Redesigning a minibinder against a protein-tyrosine-phosphatase

The binder covered a largely helical stretch near the N-terminus of a protein-tyrosine-phosphatase from unclassified Gemmatimonadota, where valine, proline, leucine and phenylalanine side chains lay among arginines. All structures and binding effects described here were computed, not measured.

Target sequence: MADLLLRVRRTPERLLHPFRRRKALEALPERLRPRTLLVLCHGNICRSPFAAALLARELRPLGIAVQSAGFIGFNRPAPAEAIAAAQSHRVDLTSHRSRPVTADVARAADLIVVMDVIQRRLVCERFGRLPSDVIVLGDLDPAAVETRAIHDPVDQSRQVFDEVYERIARCVQELGRVLGSAVG

Starting binder, 65 residues: QHFNLTPFQLKLVLAGMQLMFGKDSDEYKDFLEYLSTITNLSKSQILEAEKIVDENPKYKEIAEQ

Predicted starting complex, target first:
């Protein structure tokens, strides 16, 4: 049943992606340069630690702090396949330990990055953030895509991790570029 | 490049954009112009689909999934 809904959504998602990307890229320069970014995913073991590490590499020289957290779990390491896939991007996840997002962290961040619309809804509802303060990372992808969400690679093959990490890297590069040119 | 949407897919797309931006927003109006450039849909076909979305809350419920 879920596969039928995913197939029905492929053409709509391909249609919507260029429009969503344009609106996201137009909105980001209108903001003051954030001092803090918070990157969220479900478990904070695969997607958000990798995205935050890439973003920090680009943005820390500009005085922008980048943190990551998750909606579930506490003190869990990145899986072996995540550690291996991250090495191809010169990211070392061996010391990463997951942490749950707290209200203080979520409310203090200037900009929040999520992997899907469900996570955006949770952030807005649970922590009172405006939708304009939350970016769905996949919307920034310069490639043609059929899914909005950045898929959770947990418990999947190394090939799935590599594909997800390539997509994250493309989106992070776009975000870093735009935030690097924003007025501080 | 052109997209062919089924009537169901069109309603999902409209519902999703209305949820994201609101029907009275400039962003939604921009989206309708975008939609007309990448599909063969007429203004009257889009208006008809919008009326159905207004009358049937299921499309917004599905679009949120």
């Amino acid at each position: 049943m879920a596969d039928l809904l995913l197939r029905v959504r492929r053409t709509p998602e391909r249609l919507l992606h260029p429009f969503r990307r344009r609106k996201a890229l137009e909105a980001l320069p209108e903001r003051l340069r954030p001092r803090t970014l918070l990157v969220l995913c479900h478990g904070n073991i695969c997607r958000s630690p990798f995205a935050a590490a890439l973003l920090a590499r680009e943005l820390r020289p500009l005085g922008i702090a980048v943190q990551s957290a998750g909606f579930i779990g506490f003190n869990r390491p990145a899986p072996a396949e995540a550690i291996a896939a991250a090495q191809s991007h010169r990211v070392d996840l061996t010391s990463h330990r997951s942490r749950p997002v707290t209200a203080d962290v979520a409310r203090a961040a200037d900009l929040i990055v999520v992997m899907d619309v469900i996570q955006r809804r949770l952030v807005c509802e649970r922590f009172g953030r405006l939708p304009s303060d939350v970016i769905v990372l996949g919307d920034l992808d310069p490639a043609a895509v059929e899914t909005r969400a950045i898929h959770d690679p947990v418990d999947q093959s190394r090939q799935v991790f590599d594909e997800v990490y390539e997509r994250i890297a493309r989106c992070v590069q776009e975000l870093g570029r735009v935030l690097g040119s924003a007025v501080g | 490049q052109h997209f062919n949407l089924t009537p169901f897919q069109l309603k999902l797309v409209l519902a999703g954009m209305q949820l994201m931006f609101g029907k009275d927003s400039d962003e939604y109006k921009d989206f309708l112009e975008y939609l007309s450039t990448i599909t063969n849909l007429s203004k009257s076909q889009i208006l008809e689909a919008e009326k159905i979305v207004d009358e049937n809350p299921k499309y917004k419920e599905i679009a949120e999934q």

Binder loop residues F3 and L5 lay against target L15, while the first two helices covered target V8, P12, L15, L16 and F19. Each design was made from, and compared with, the best one so far, called the reference.

The first design, F3N+N4Y+F31T, greatly reduced predicted binding. Binder F3 had rested against target R14 and L15, binder F31 in helix 2 had covered target L15, L16 and F19, and binder N4 had only grazed target T11. The variant could not be placed reliably. Exchanging two aromatic rings for small polar groups probably removed nonpolar packing, although the replacements were not tested separately.

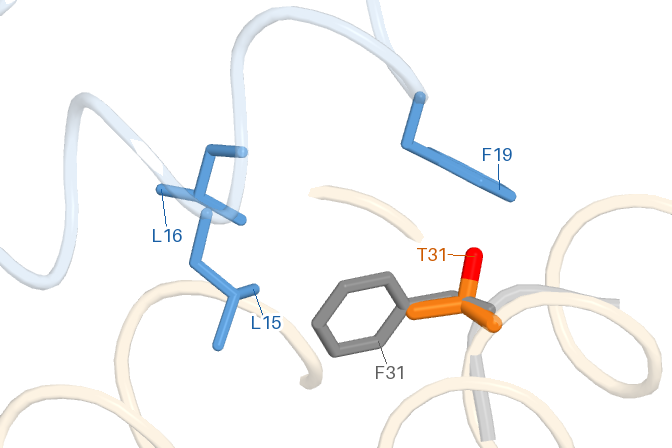
Binder F31T beside target L15, L16 and F19, with the old side chain in gray, the new one in orange and target residues in blue. Here and below, any dashes link polar atoms that lie close in one sampled model; only those that persist from model to model count as bonds in the text.

Q9R+E27D+Y34W was predicted to be strongly deleterious. Binder Q9 and Y34 had formed hydrogen bonds to the backbone of target V8 and L15, respectively, whereas binder E27 was peripheral. No dependable pose emerged. Such bonds require precise geometry, which a longer arginine or a bulkier tryptophan may have failed to supply.

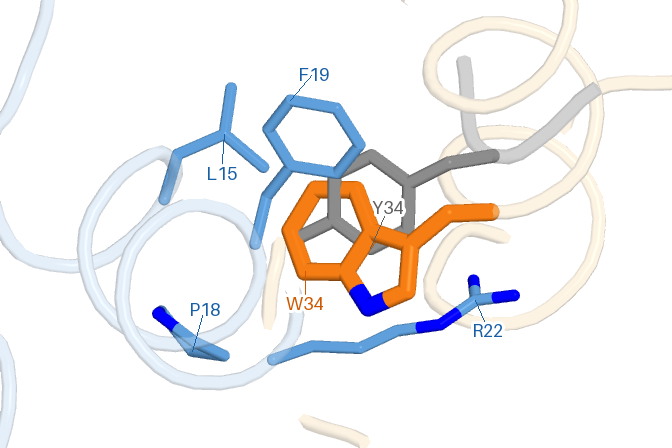
Binder Y34W with target L15, P18, F19 and R22.

Q9D+M17F+A63V was predicted to destabilize the complex severely. In helix 1, binder Q9 had engaged target V8 and P12, and binder M17 had fitted against target L16 and F19. Binder A63 had hardly reached target R9. The new arrangement was uncertain, but aspartate lacks the hydrogen-bond donor of glutamine, and a rigid ring may not fit where a flexible methionine did.

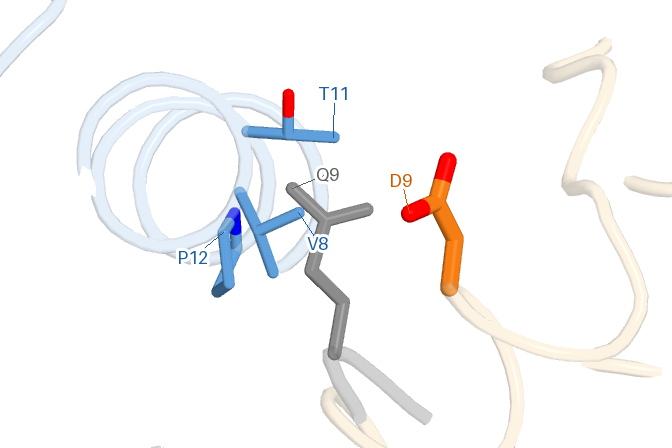
Binder Q9D with target V8, T11 and P12.

With F3N+D30W+Q65E, predicted binding was reduced. Binder N3 still touched target L15 and now hydrogen-bonded to target R14, and the terminal E65 met target V117. Binder W30 stayed against target F19 but gave up the salt bridge to target K23. The binder also shifted, separating its L5 from target P12 and its F31 from target L16. The new contacts apparently did not repay these losses.

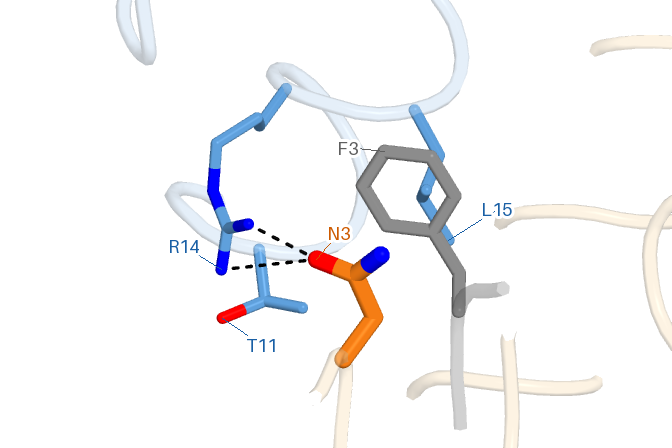
Binder F3N with target T11, R14 and L15.

Predicted binding fell sharply with L12I+F21Y+L35K. Binder L12 had only skimmed target V8, but binder F21 and L35 had lain against target F19 and L15, respectively. No reliable complex was obtained. Placing a charged lysine beside a target leucine was one plausible cause, since burying an unpaired charge is costly.

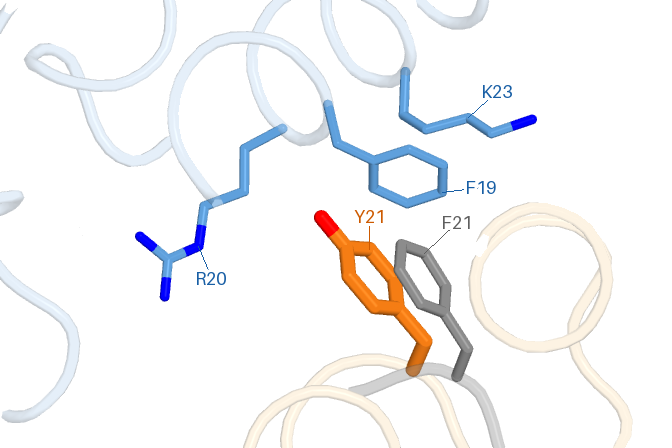
Binder F21Y with target F19, R20 and K23.

The single replacement D30S was predicted to be deleterious. From helix 2, the aspartate had touched target F19 and paired with target K23, whereas the neutral serine made no lasting contact. The binder moved, its Q9 hydrogen bond passed from target V8 to R7, and its F31 left target L16. The salt bridge may therefore have helped to hold this particular pose.

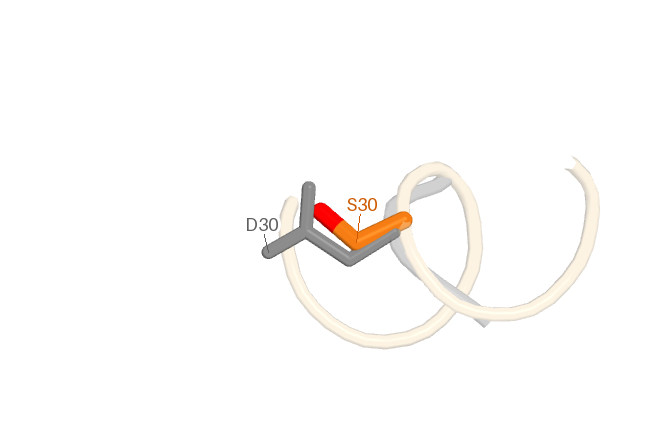
Binder D30S, with no target residue near enough to be drawn.

L19E improved predicted binding, and this design became the reference. Neither leucine nor glutamate at this helix 1 position contacted the target consistently, so the contacts did not explain the gain. Added negative charge may have suited the arginine-rich target at longer range.

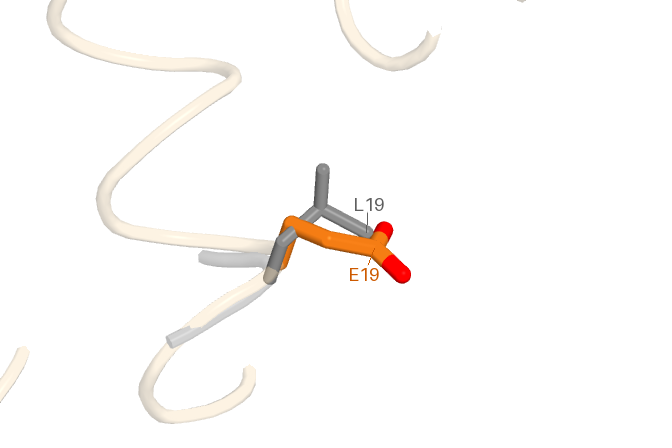
Binder L19E, with no target residue within drawing distance.

On the new reference, F3Q+V13F+T39F was predicted to be highly deleterious. Binder V13 had sat against target P12 and L16, binder F3 had covered target R14 and L15, and binder T39 had just reached that same leucine. The variant had no trustworthy pose. A ring in place of the compact valine could have crowded the interface, while glutamine at position 3 offered less nonpolar surface.

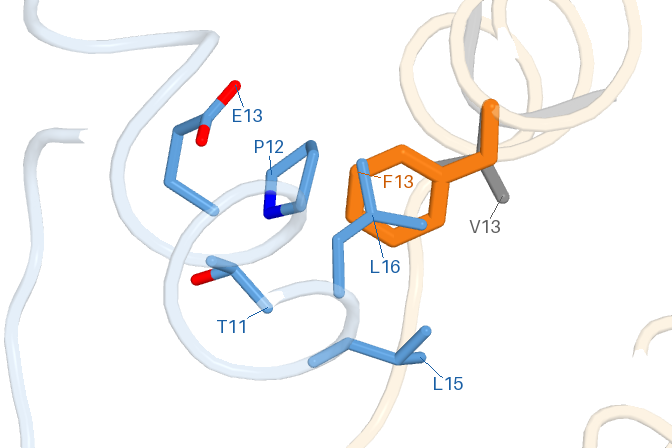
Binder V13F with target T11, P12, E13, L15 and L16.

G16A alone reduced predicted binding. The glycine in helix 1 had made no persistent contact, and the added methyl group only brushed target L16 and R20. Binder M17 and M20 gained contact with target R20, but binder L5 left target P12 and binder Q9 lost its hydrogen bond to target V8. Gains at one end of the helix seemed to come at the expense of the other.

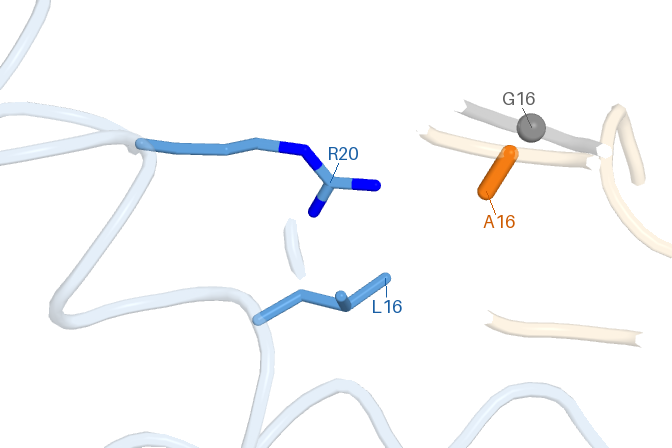
Binder G16A with target L16 and R20.

For F8M+L35Q+E64K, a large destabilization of the complex was predicted. In the reference, binder F8 met target V8, binder L35 met target L15, and binder E64 in helix 4 formed a salt bridge and a backbone hydrogen bond with target R121. The variant's position was unresolved. Lysine would be expected to repel that arginine, and polar glutamine was probably a poor partner for the leucine.

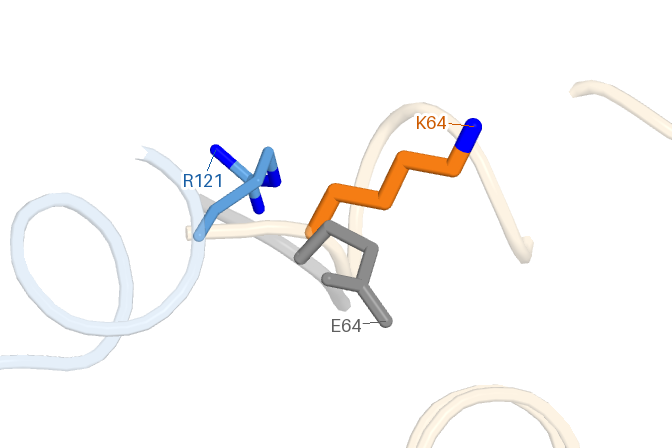
Binder E64K with target R121.

F3I+F8W+Q65D also greatly reduced predicted binding. Binder F3 had covered target R14 and L15, and binder F8 target V8, while binder Q65 lay at the fringe near target L5 and R9. No credible pose was found. Both phenylalanines had been replaced by hydrophobic residues, so shape may have mattered as well as hydrophobicity, although an effect of the aspartate could not be excluded.

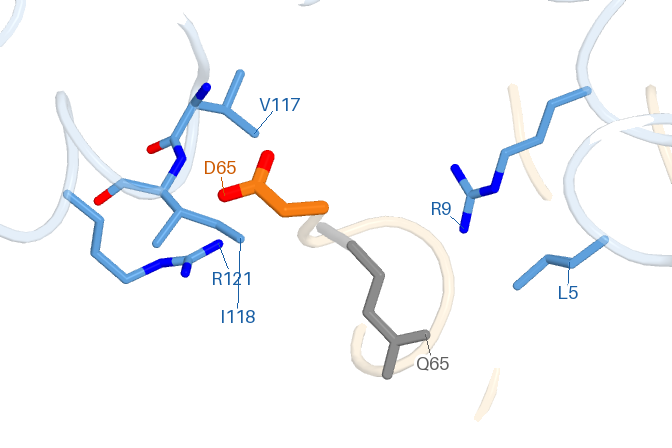
Binder Q65D with target L5, R9, V117, I118 and R121.

G16A+D30G+K58E was predicted to stabilize the complex, and all three replacements were carried forward. In a shifted pose, binder A16 now rested on target L16, binder L12 met target T11, and binder M20 met target F19. Binder G30 gave up the salt bridge to target K23, and binder Y34 lost its hydrogen bond to target L15. Position 58 made no steady contact before or after.

G16A alone had been deleterious in the predictions, as had removal of the aspartate by D30S. Here the alanine and glycine may have allowed the binder to settle differently, or the charge reversal at position 58 may have favored the basic target. No single replacement could be given the credit.

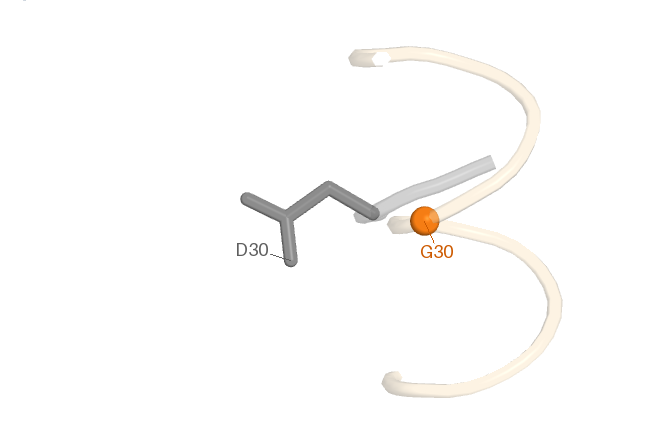
Binder D30G, with no target residue close enough to appear.

M17V+M20Y+Y34L was predicted to be severely deleterious. Binder M17, M20 and Y34 had all converged on target F19. Binder M17 also touched target L16, and binder M20 lay along target R20 and K23. The variant could not be positioned with confidence. A short, branched valine and a broad tyrosine may have fitted this surface less well than the methionines.

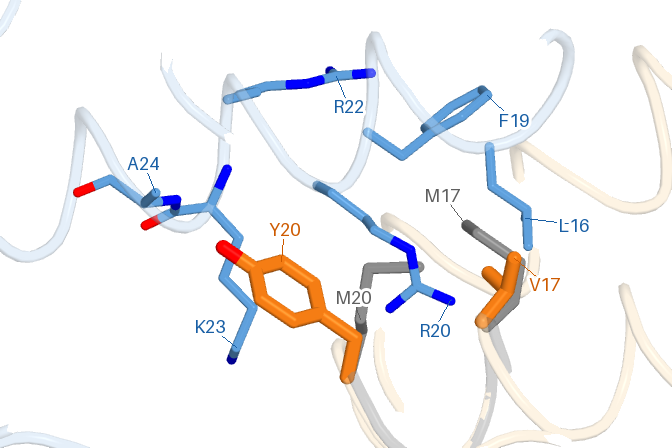
Binder M20Y and M17V with target L16, F19, R20, R22, K23 and A24.

Predicted binding was improved by E27Y+Y34K+L41A, which gave the next reference. Binder E27 had made no sustained contact, whereas Y27 reached from helix 2 to target F19 and R22. An aromatic ring can lie against both a phenyl ring and the flat end of an arginine, making this a likely, though unisolated, source of the gain. Binder K34 gave up the contact with target F19, and position 41 remained outside the interface. Elsewhere, binder V13 gained target L15, binder I38 lost it, and the backbone of binder A63 hydrogen-bonded to target R20.

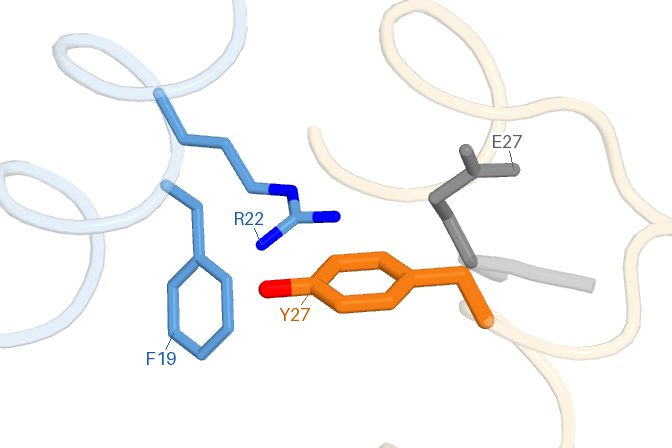
Binder E27Y with target F19 and R22.

L12F+F31Y+I62T was predicted to destabilize the complex. Binder position 12 exchanged target T11 for target R9, P12, E13 and L16, and the backbone of binder T62 bonded to target R9. Binder Y31 kept target F19 and hydrogen-bonded to target R22, but left target L15. Binder L5 also lost target P12 and L15, and binder T6 its hydrogen bond to target V8. Uncovering the leucine may have cost more than the added contacts returned.

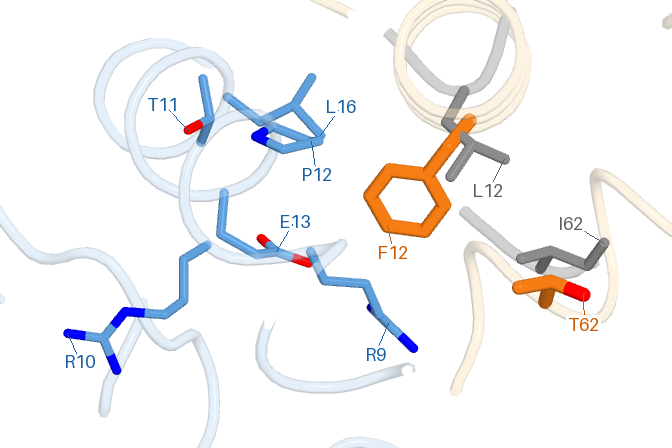
Binder L12F and I62T with target R9, R10, T11, P12, E13 and L16.

F8M+M20R+E64D caused a large reduction in predicted binding. Binder F8 had leaned on target R9 and binder M20 on target F19, R20 and K23, while binder E64 was by now marginal. No reliable pose remained. An arginine at position 20 would have faced positively charged target side chains, making repulsion a reasonable explanation.

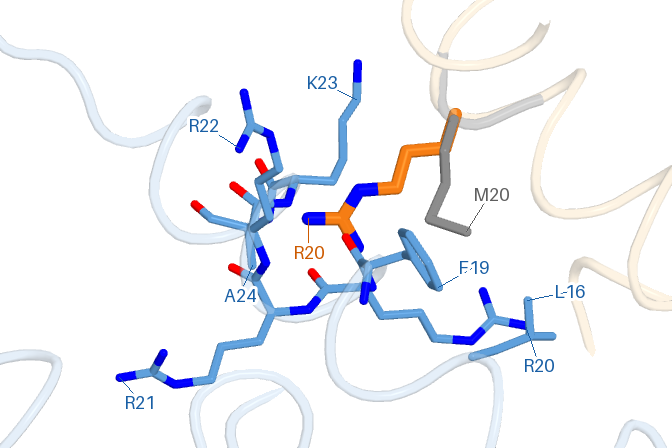
Binder M20R with target L16, F19, R20, R21, R22 and K23.

M20L was predicted to be essentially neutral, and the reference was retained. Like methionine, leucine lay against target F19, R20 and K23, and its backbone kept the hydrogen bond to target K23. A nonpolar side chain of similar size thus appeared sufficient, presumably because arginine and lysine offer hydrocarbon stems as well as charged tips.

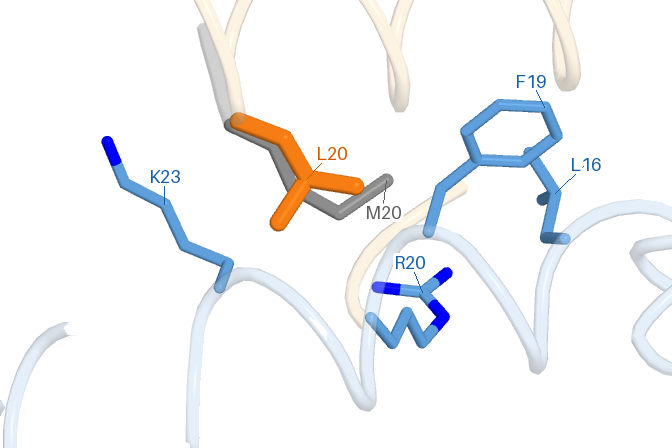
Binder M20L with target L16, F19, R20 and K23.

The best design overall carried G16A+L19E+E27Y+D30G+Y34K+L41A+K58E. Its predicted binding was greatly improved over the start, and its interface was modelled with confidence.

Final binder: QHFNLTPFQLKLVLAAMQEMFGKDSDYYKGFLEKLSTITNASKSQILEAEKIVDENPEYKEIAEQ

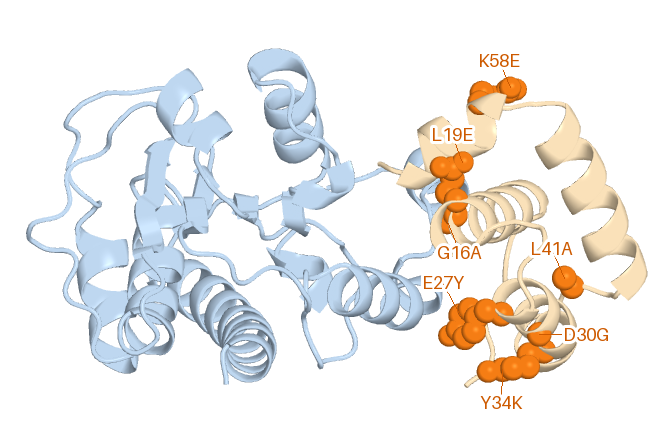
The final complex, with the target in pale blue, the binder in pale orange and side chains that differ from the start as orange spheres.

The predictions favored a binder that covered target P12, L15, L16 and F19 with well-fitted nonpolar side chains. Binder F3, L5, V13 and F31 surrounded target L15, and a small A16 and flexible M17 met target L16. Target F19 and its basic neighbors were matched by aromatic rings at binder positions 21 and 27 and by methionine or leucine at position 20. At the other end, binder F8 rested on target R9, while polar T6 and Q9 hydrogen-bonded to the target backbone. Glutamates at binder positions 19 and 58 accompanied predicted gains without direct contact.

The predictions disfavored designs with polar residues at binder positions 3, 31 or 35, charge at 9 or 20, or larger rings at 8, 12, 13 or 17, although these lessons all came from combined replacements. Alanine at position 16 and loss of the aspartate at position 30 were best not introduced singly, since they were favored only in the combination G16A+D30G+K58E.